Scientist: The starting design is a helical minibinder of 73 residues, and its target is a DUF551 domain-containing protein from Eubacteriales.

The target sequence is: MESNWIDINDRLPDPGEYVLVSFENECITTVDIGTYRIDADGNGAFYHCDDDVSYATFGVFVNAWMPLPEIYRREE

The starting binder is: QLTLEDLLSKPGPSKKDVLEVLKENAGNITKEIIKAIFDSFENLDIYNEPMSSGERFILRHYLEAYREIKAAQ

Computed backbone of the complex, before any changes:
Amino acid sequence: MESNWIDINDRLPDPGEYVLVSFENECITTVDIGTYRIDADGNGAFYHCDDDVSYATFGVFVNAWMPLPEIYRREE
Amino acid sequence: QLTLEDLLSKPGPSKKDVLEVLKENAGNITKEIIKAIFDSFENLDIYNEPMSSGERFILRHYLEAYREIKAAQ
Repeated sequence: MESNWIDINDRLPDPGEYVLVSFENECITTVDIGTYRIDADGNGAFYHCDDDVSYATFGVFVNAWMPLPEIYRREE
Repeated sequence: QLTLEDLLSKPGPSKKDVLEVLKENAGNITKEIIKAIFDSFENLDIYNEPMSSGERFILRHYLEAYREIKAAQ
């Protein structure tokens, strides 16, 4: 399987965009759909979907992201 | 700040206490810390307590990691 993960240290996604996120955490070996958002003080964080709790609050640190795939369409 | 010693000394922690200890240890989450946190729970049911979807995602996956750690012993 080919994967186009983008390291957060190389480039961050546009704020508010839904993306796949990968984690730097010994205990969490799955991916999620998250958003990158910037608060009023200019601080950015990754959040689960549209939730108000960042992953980092509980020790789940995003290390990479990639765009969501396009939807599946059946052939006509 | 809740420590691992605080958690171990309490009678029966709630899910709120678990989330608080995770938050207090966010910079140091390891398999050993996850085991210590969850050893004090006997019947955690994340599906029947109100919590945000993000809190549920995180707690579910830490609990799954805990179960794998226990199964390996």

How does it sit?

Colleague: The structures and outcomes here are all computed predictions, and none has been measured. Binder helix 4 lays F57, I58, H61 and Y62 across a largely hydrophobic target surface that includes F23, I28, Y55, F58 and V60. At the start of that helix, the backbone of S53 and G54 hydrogen-bonds to target D51. Binder L19, L22 and K23 in helix 2, with A26 in the following loop, gather around target F58.

Scientist: In the opening round, does I34->V in binder helix 3 improve binding, or is it a liability?

Colleague: Neither; it's predicted to be neutral. Valine is a carbon shorter than isoleucine but still rests against target C27, so the extra carbon seems dispensable. The starting sequence remains our working design.

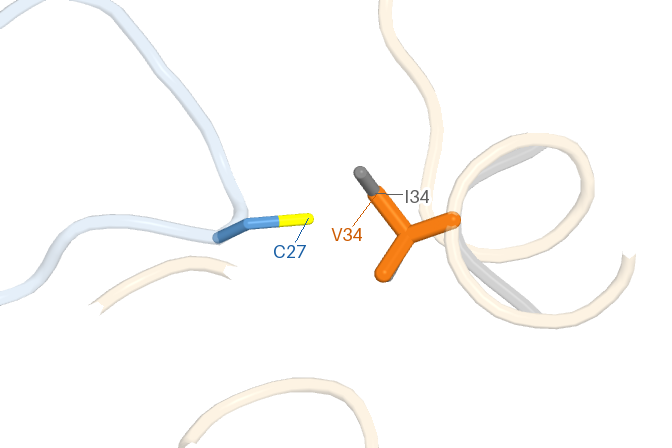
Binder I34->V beside target C27, with the old side chain gray, the new one orange and target residues blue. Only one of the repeated predictions is pictured each time, with dashes for its possible hydrogen bonds; a bond that most other predictions lack is treated as absent in the text.

Scientist: Give me a call on H61->L in helix 4: keep, cut, or indifferent?

Colleague: Keep; predicted binding improves. Histidine lies against target I28 and T30, whereas leucine meets target F23 and V60, a greasy pair that probably suits a nonpolar side chain. Nearby, binder I58 gains contact with target Y55, and binder S53 takes over from S52 in a side-chain hydrogen bond to target D51. Binder I34 and F57 lose touch with target C27 and T30, respectively. The working design now carries L61.

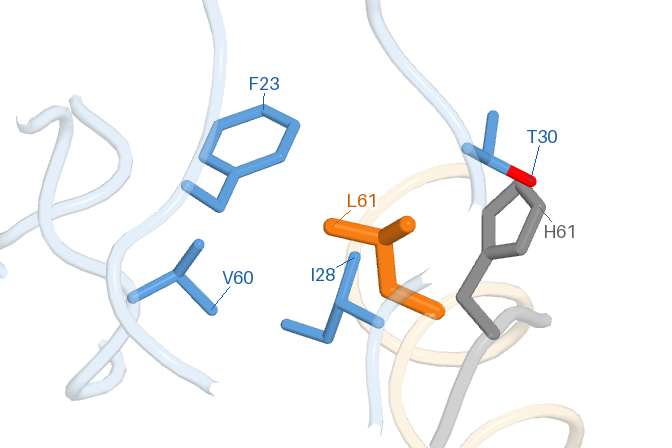
Binder H61->L with target F23, I28, T30 and V60.

Scientist: If you tried S53->T at the start of that helix, what would you anticipate?

Colleague: Essentially no change in modelled binding. Threonine has a hydroxyl just as serine does, and it preserves the hydrogen bond to target D51. Its added methyl brings no evident benefit, so serine stays.

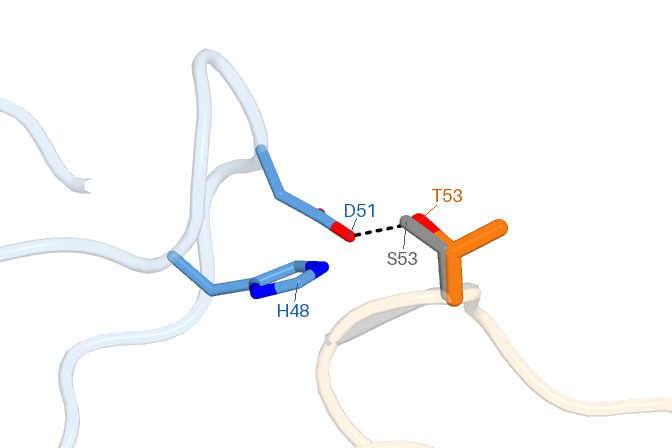
Binder S53->T with target H48 and D51.

Scientist: Is binding better after L22->V/E55->L/F57->N, or not?

Colleague: It's predicted to be far worse. Binder F57 spreads its ring over target F23, D32, H48 and Y55. Asparagine hydrogen-bonds to D32 and H48 but gives up F23 and Y55. Binder V22 loses leucine's faint contact with target F58, while position 55, in helix 4, goes from grazing target V53 to grazing F58.

The binder also shifts: its R60 gains a salt bridge to target D32, but its L19 comes away from target F58 and its K23 from target T57. Losing the aromatic ring is the likeliest cause, though this round cannot separate the substitutions. None is kept.

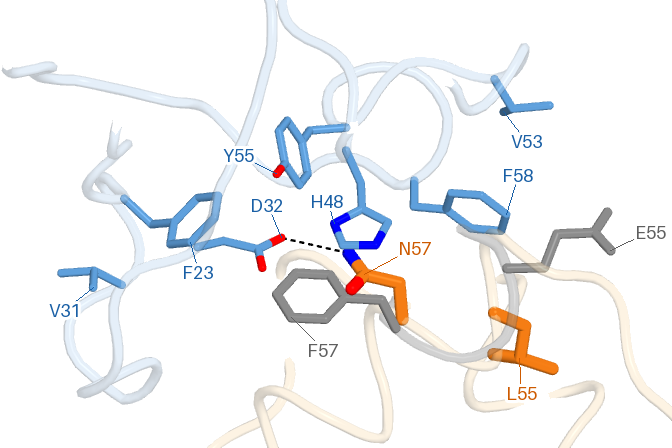
Binder E55->L/F57->N with target F23, V31, D32, H48, V53, Y55 and F58.

Scientist: If L19->K were made in helix 2, would binding suffer?

Colleague: Yes, it's expected to. Lysine still touches target F58, but it puts a charge where leucine offers the ring only hydrocarbon, which may be the cost. Binder I58 also loses target V60, although binder E55 gains contact with target V53 and F58. Leucine stays.

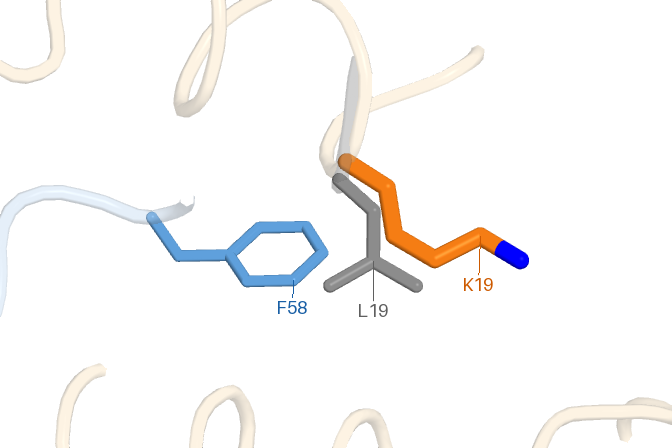
Binder L19->K beside target F58.

Scientist: What does Y62->H in helix 4 do to binding?

Colleague: It weakens it in the model. Tyrosine hydrogen-bonds to the target backbone at F58 and G59 while leaning on V60. Histidine retains the F58 bond and the V60 contact but misses G59, plausibly because it is shorter. The working design keeps tyrosine.

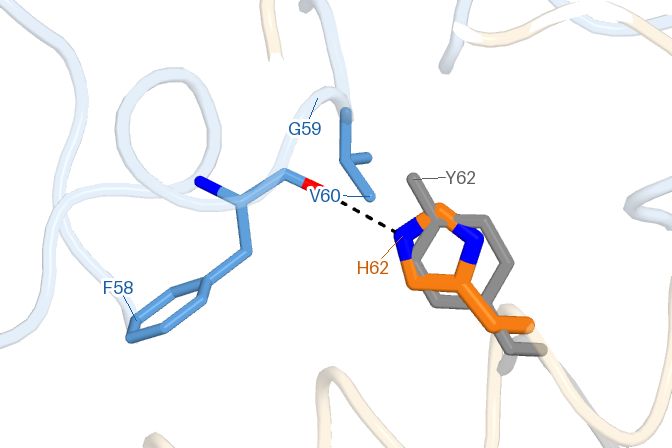
Binder Y62->H with target F58, G59 and V60.

Scientist: Does I33->L in helix 3 improve binding, or is it a liability?

Colleague: It improves predicted binding. Neither residue has a lasting contact with the target, so the interface doesn't explain the gain. Leucine generally favors helices more than isoleucine does and might steady the binder's fold. L33 joins L61 in the working design.

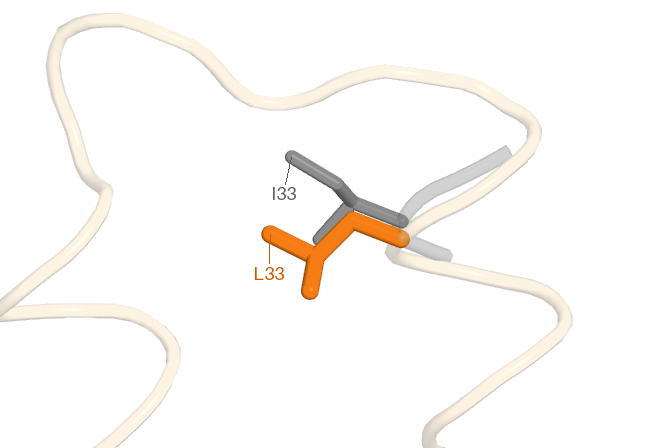
Binder I33->L, with no target residue near enough to show.

Scientist: Your call on G54->I, near the start of helix 4: keep, cut, or indifferent?

Colleague: Cut; computed binding worsens. The backbone hydrogen bond to target D51 survives, and the new side chain reaches target H48, D51 and F58. But binder S53 loses its side-chain bond to D51, and binder I58 loses target Y55. The bulk seems to disturb its neighbors' fit, and contacts gained at target T30 don't make up for it.

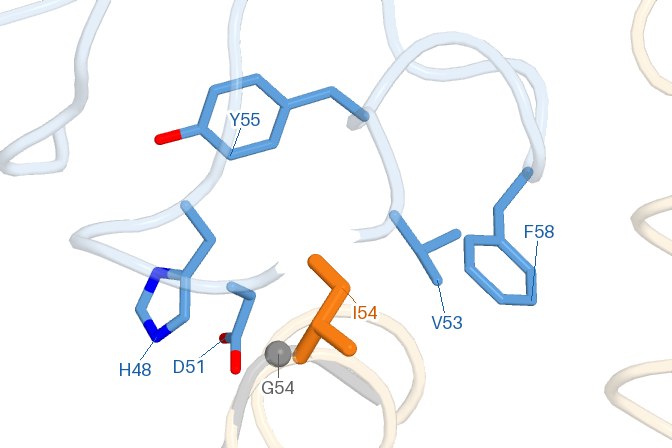
Binder G54->I with target H48, D51, V53, Y55 and F58.

Scientist: What would you anticipate from A26->T, in the loop after helix 2?

Colleague: A decline in predicted binding. Alanine touches target F58, and threonine touches both F58 and G59, while binder E64 gains a hydrogen bond to target T30. Those gains don't account for a decline. Perhaps a branched, partly polar side chain fits less comfortably beside the ring. Alanine stays.

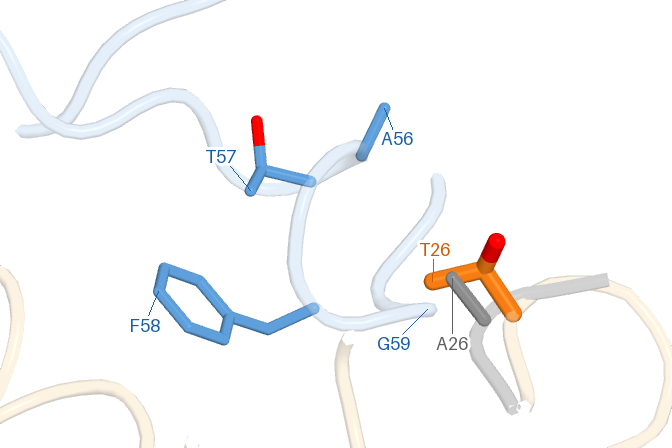
Binder A26->T with target A56, T57, F58 and G59.

Scientist: Is binding better after G54->D, or not?

Colleague: No, the prediction is far worse. The binder can't be placed reliably on the target, so there are no new contacts to interpret. Glycine's backbone bonds to target D51, and aspartate would presumably bring both bulk and a repelling charge to that spot. Taken with the isoleucine result, this suggests little room for a side chain. Glycine remains.

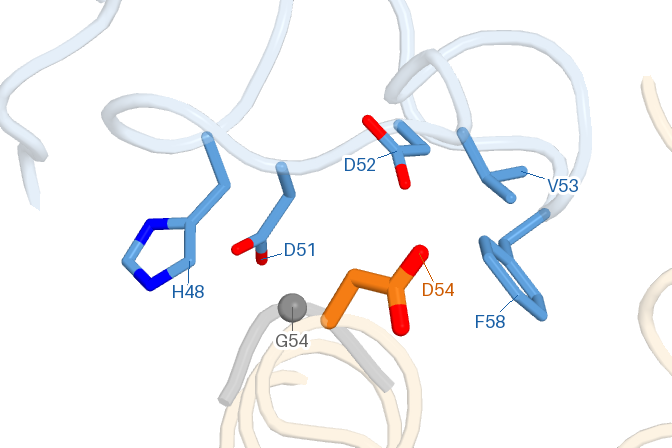
Binder G54->D with target H48, D51, D52, V53 and F58.

Scientist: If I29->V were made in the loop before helix 3, would binding suffer?

Colleague: No, it's expected to hold steady. Either side chain only brushes target F58 and G59, so trimming it probably sacrifices little. Binder F57 and L61 pick up target T30 without a clear benefit, and the working design keeps I29.

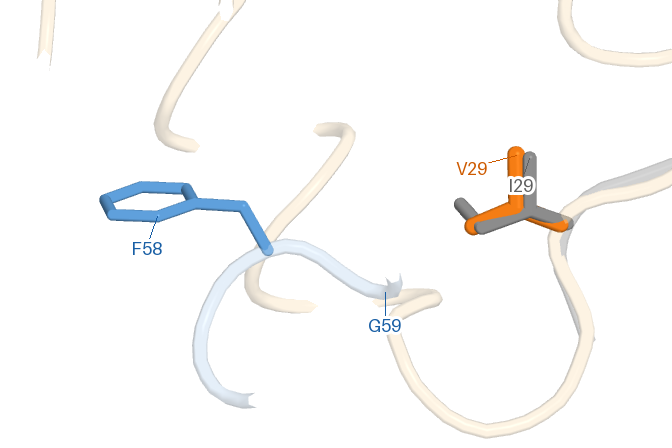
Binder I29->V with target F58 and G59.

Scientist: What does E5->K/E24->N/L63->K do to binding?

Colleague: It strengthens modelled binding. These positions lie in helices 1, 2 and 4, and none keeps contact with the target before or after. Together the substitutions make the binder more positive, which could suit this acidic target at a distance, or they could help the binder's own fold. No single one can take the credit, and all three enter the working design.

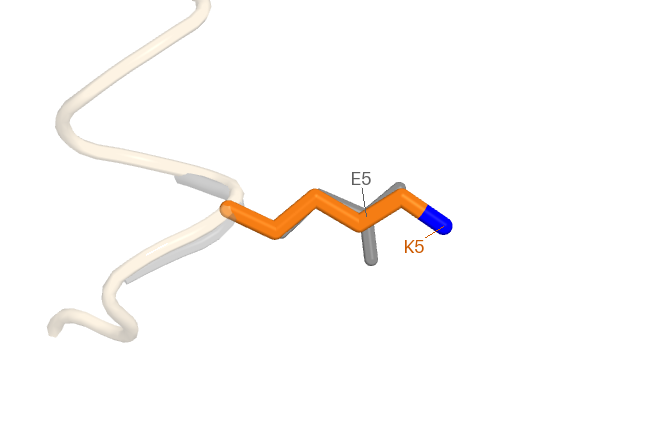
Binder E5->K, with no target residue close enough to draw.

Scientist: Is D6->E in helix 1 an improvement or a liability?

Colleague: Neither; the prediction is neutral. The side chain lengthens and keeps its negative charge, and neither version engages the target. D6 stays.

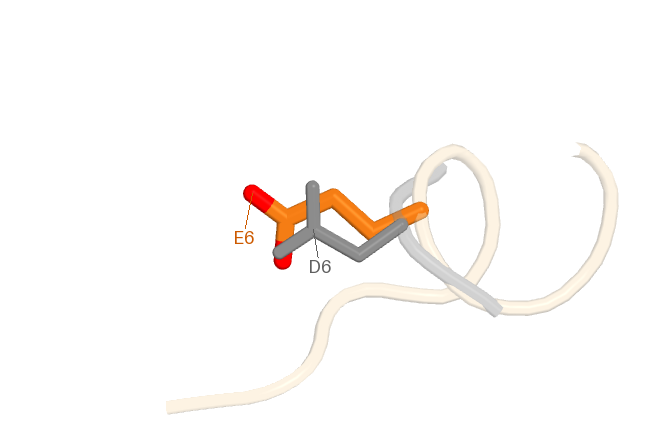
Binder D6->E, with no target residue within drawing range.

Scientist: Give me a call on L22->I in helix 2: keep, cut, or indifferent?

Colleague: Indifferent; predicted binding is flat. Isoleucine settles against target F58, which leucine only skims, and binder S53 gains a hydrogen bond to target H48. The closer contact brings no clear advantage, so the working design retains L22.

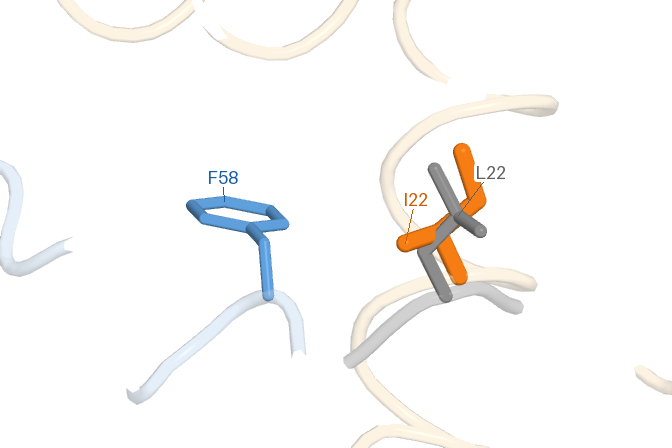
Binder L22->I beside target F58.

Scientist: If you tried V18->I in the same helix, what would you anticipate?

Colleague: Essentially no change in computed binding. Both residues are branched and hydrophobic, and neither makes a persistent contact with the target. The extra carbon appears tolerated, but it isn't carried forward.

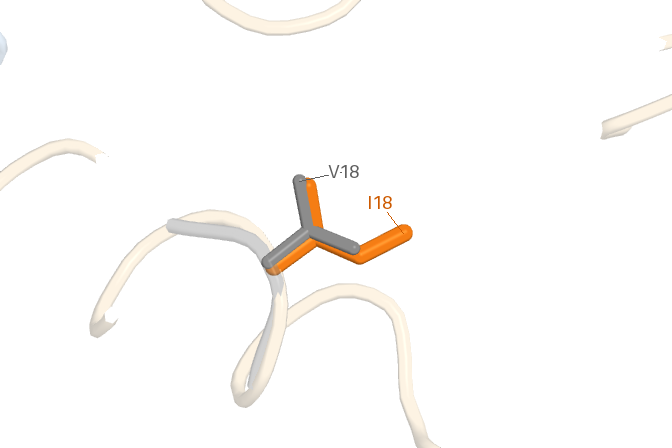
Binder V18->I, with no target residue near enough to appear.

Scientist: Is binding better after L22->I/L44->V/L61->Q, or not?

Colleague: It's worse in the model. Binder I22 again meets target F58, and loop position 44 stays off the interface. At binder position 61, leucine covers target F23, T30 and V60, while glutamine trades them for I28. Binder I58 loses target Y55, and binder Y62 gives up its bond to target G59 while gaining N25 and C27.

L22->I is neutral alone, and glutamine resembles the original histidine in being polar and missing target F23 and V60. That points to L61->Q, although L44->V can't be excluded. The whole set is dropped.

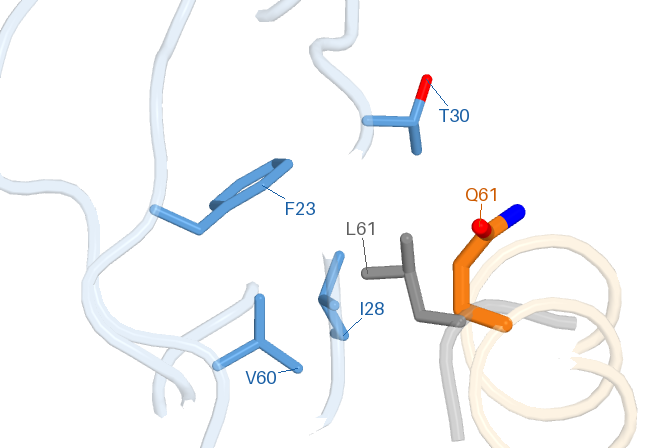
Binder L61->Q with target F23, I28, T30 and V60.

Scientist: If E20->A were made in helix 2, would binding suffer?

Colleague: No, it's predicted to hold steady. Neither residue has a stable target contact. This removes a negative charge without a gain, so making the binder more positive doesn't seem to help automatically. E20 stays.

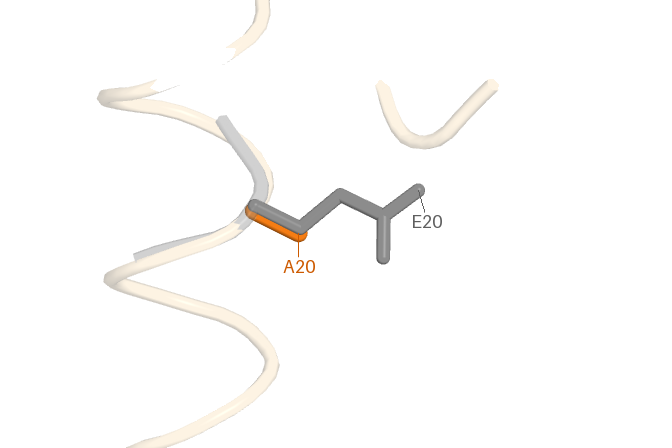
Binder E20->A, with no target residue close enough to show.

Scientist: Which design comes out best overall?

Colleague: The working design carrying E5->K/E24->N/I33->L/H61->L/L63->K. It is predicted to be far better than the start, and its interface is modelled with confidence.

Its sequence is: QLTLKDLLSKPGPSKKDVLEVLKNNAGNITKELIKAIFDSFENLDIYNEPMSSGERFILRLYKEAYREIKAAQ

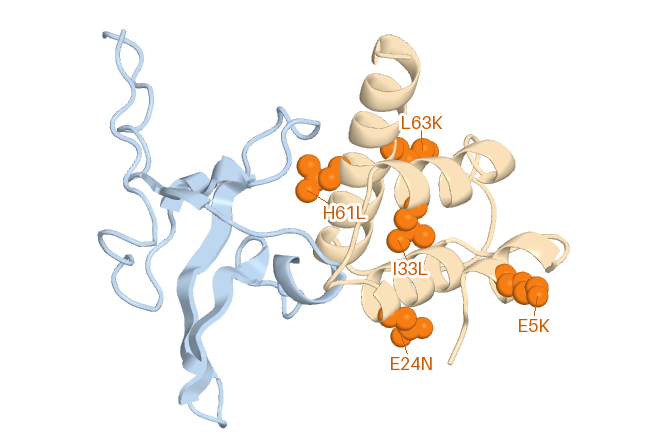
The whole final complex, with the target pale blue, the binder pale orange and side chains that differ from the start as orange spheres.

Scientist: So what does this target want from a binder?

Colleague: The predictions favor a hydrophobic face on binder helix 4. That means leucine at 61 against target F23 and V60, and tyrosine at 62 reaching the target backbone at F58 and G59. It probably also means an aromatic ring at 57 over target F23, H48 and Y55, and a nonpolar residue at 58, though the first is changed only in combination and the second never.

Around that face, they favor glycine at binder position 54 and serine or threonine at 53 beside target D51, with binder L19 and a small A26 against target F58. Away from the interface, they favor binder L33 and the combination of K5, N24 and K63.

They disfavor bulk or negative charge at binder position 54, lysine at 19, threonine at 26, histidine at 62 and, most likely, polar residues at 61. Added contacts alone don't reliably improve predicted binding, so a substitution has to be judged by its chemistry and by what its neighbors lose.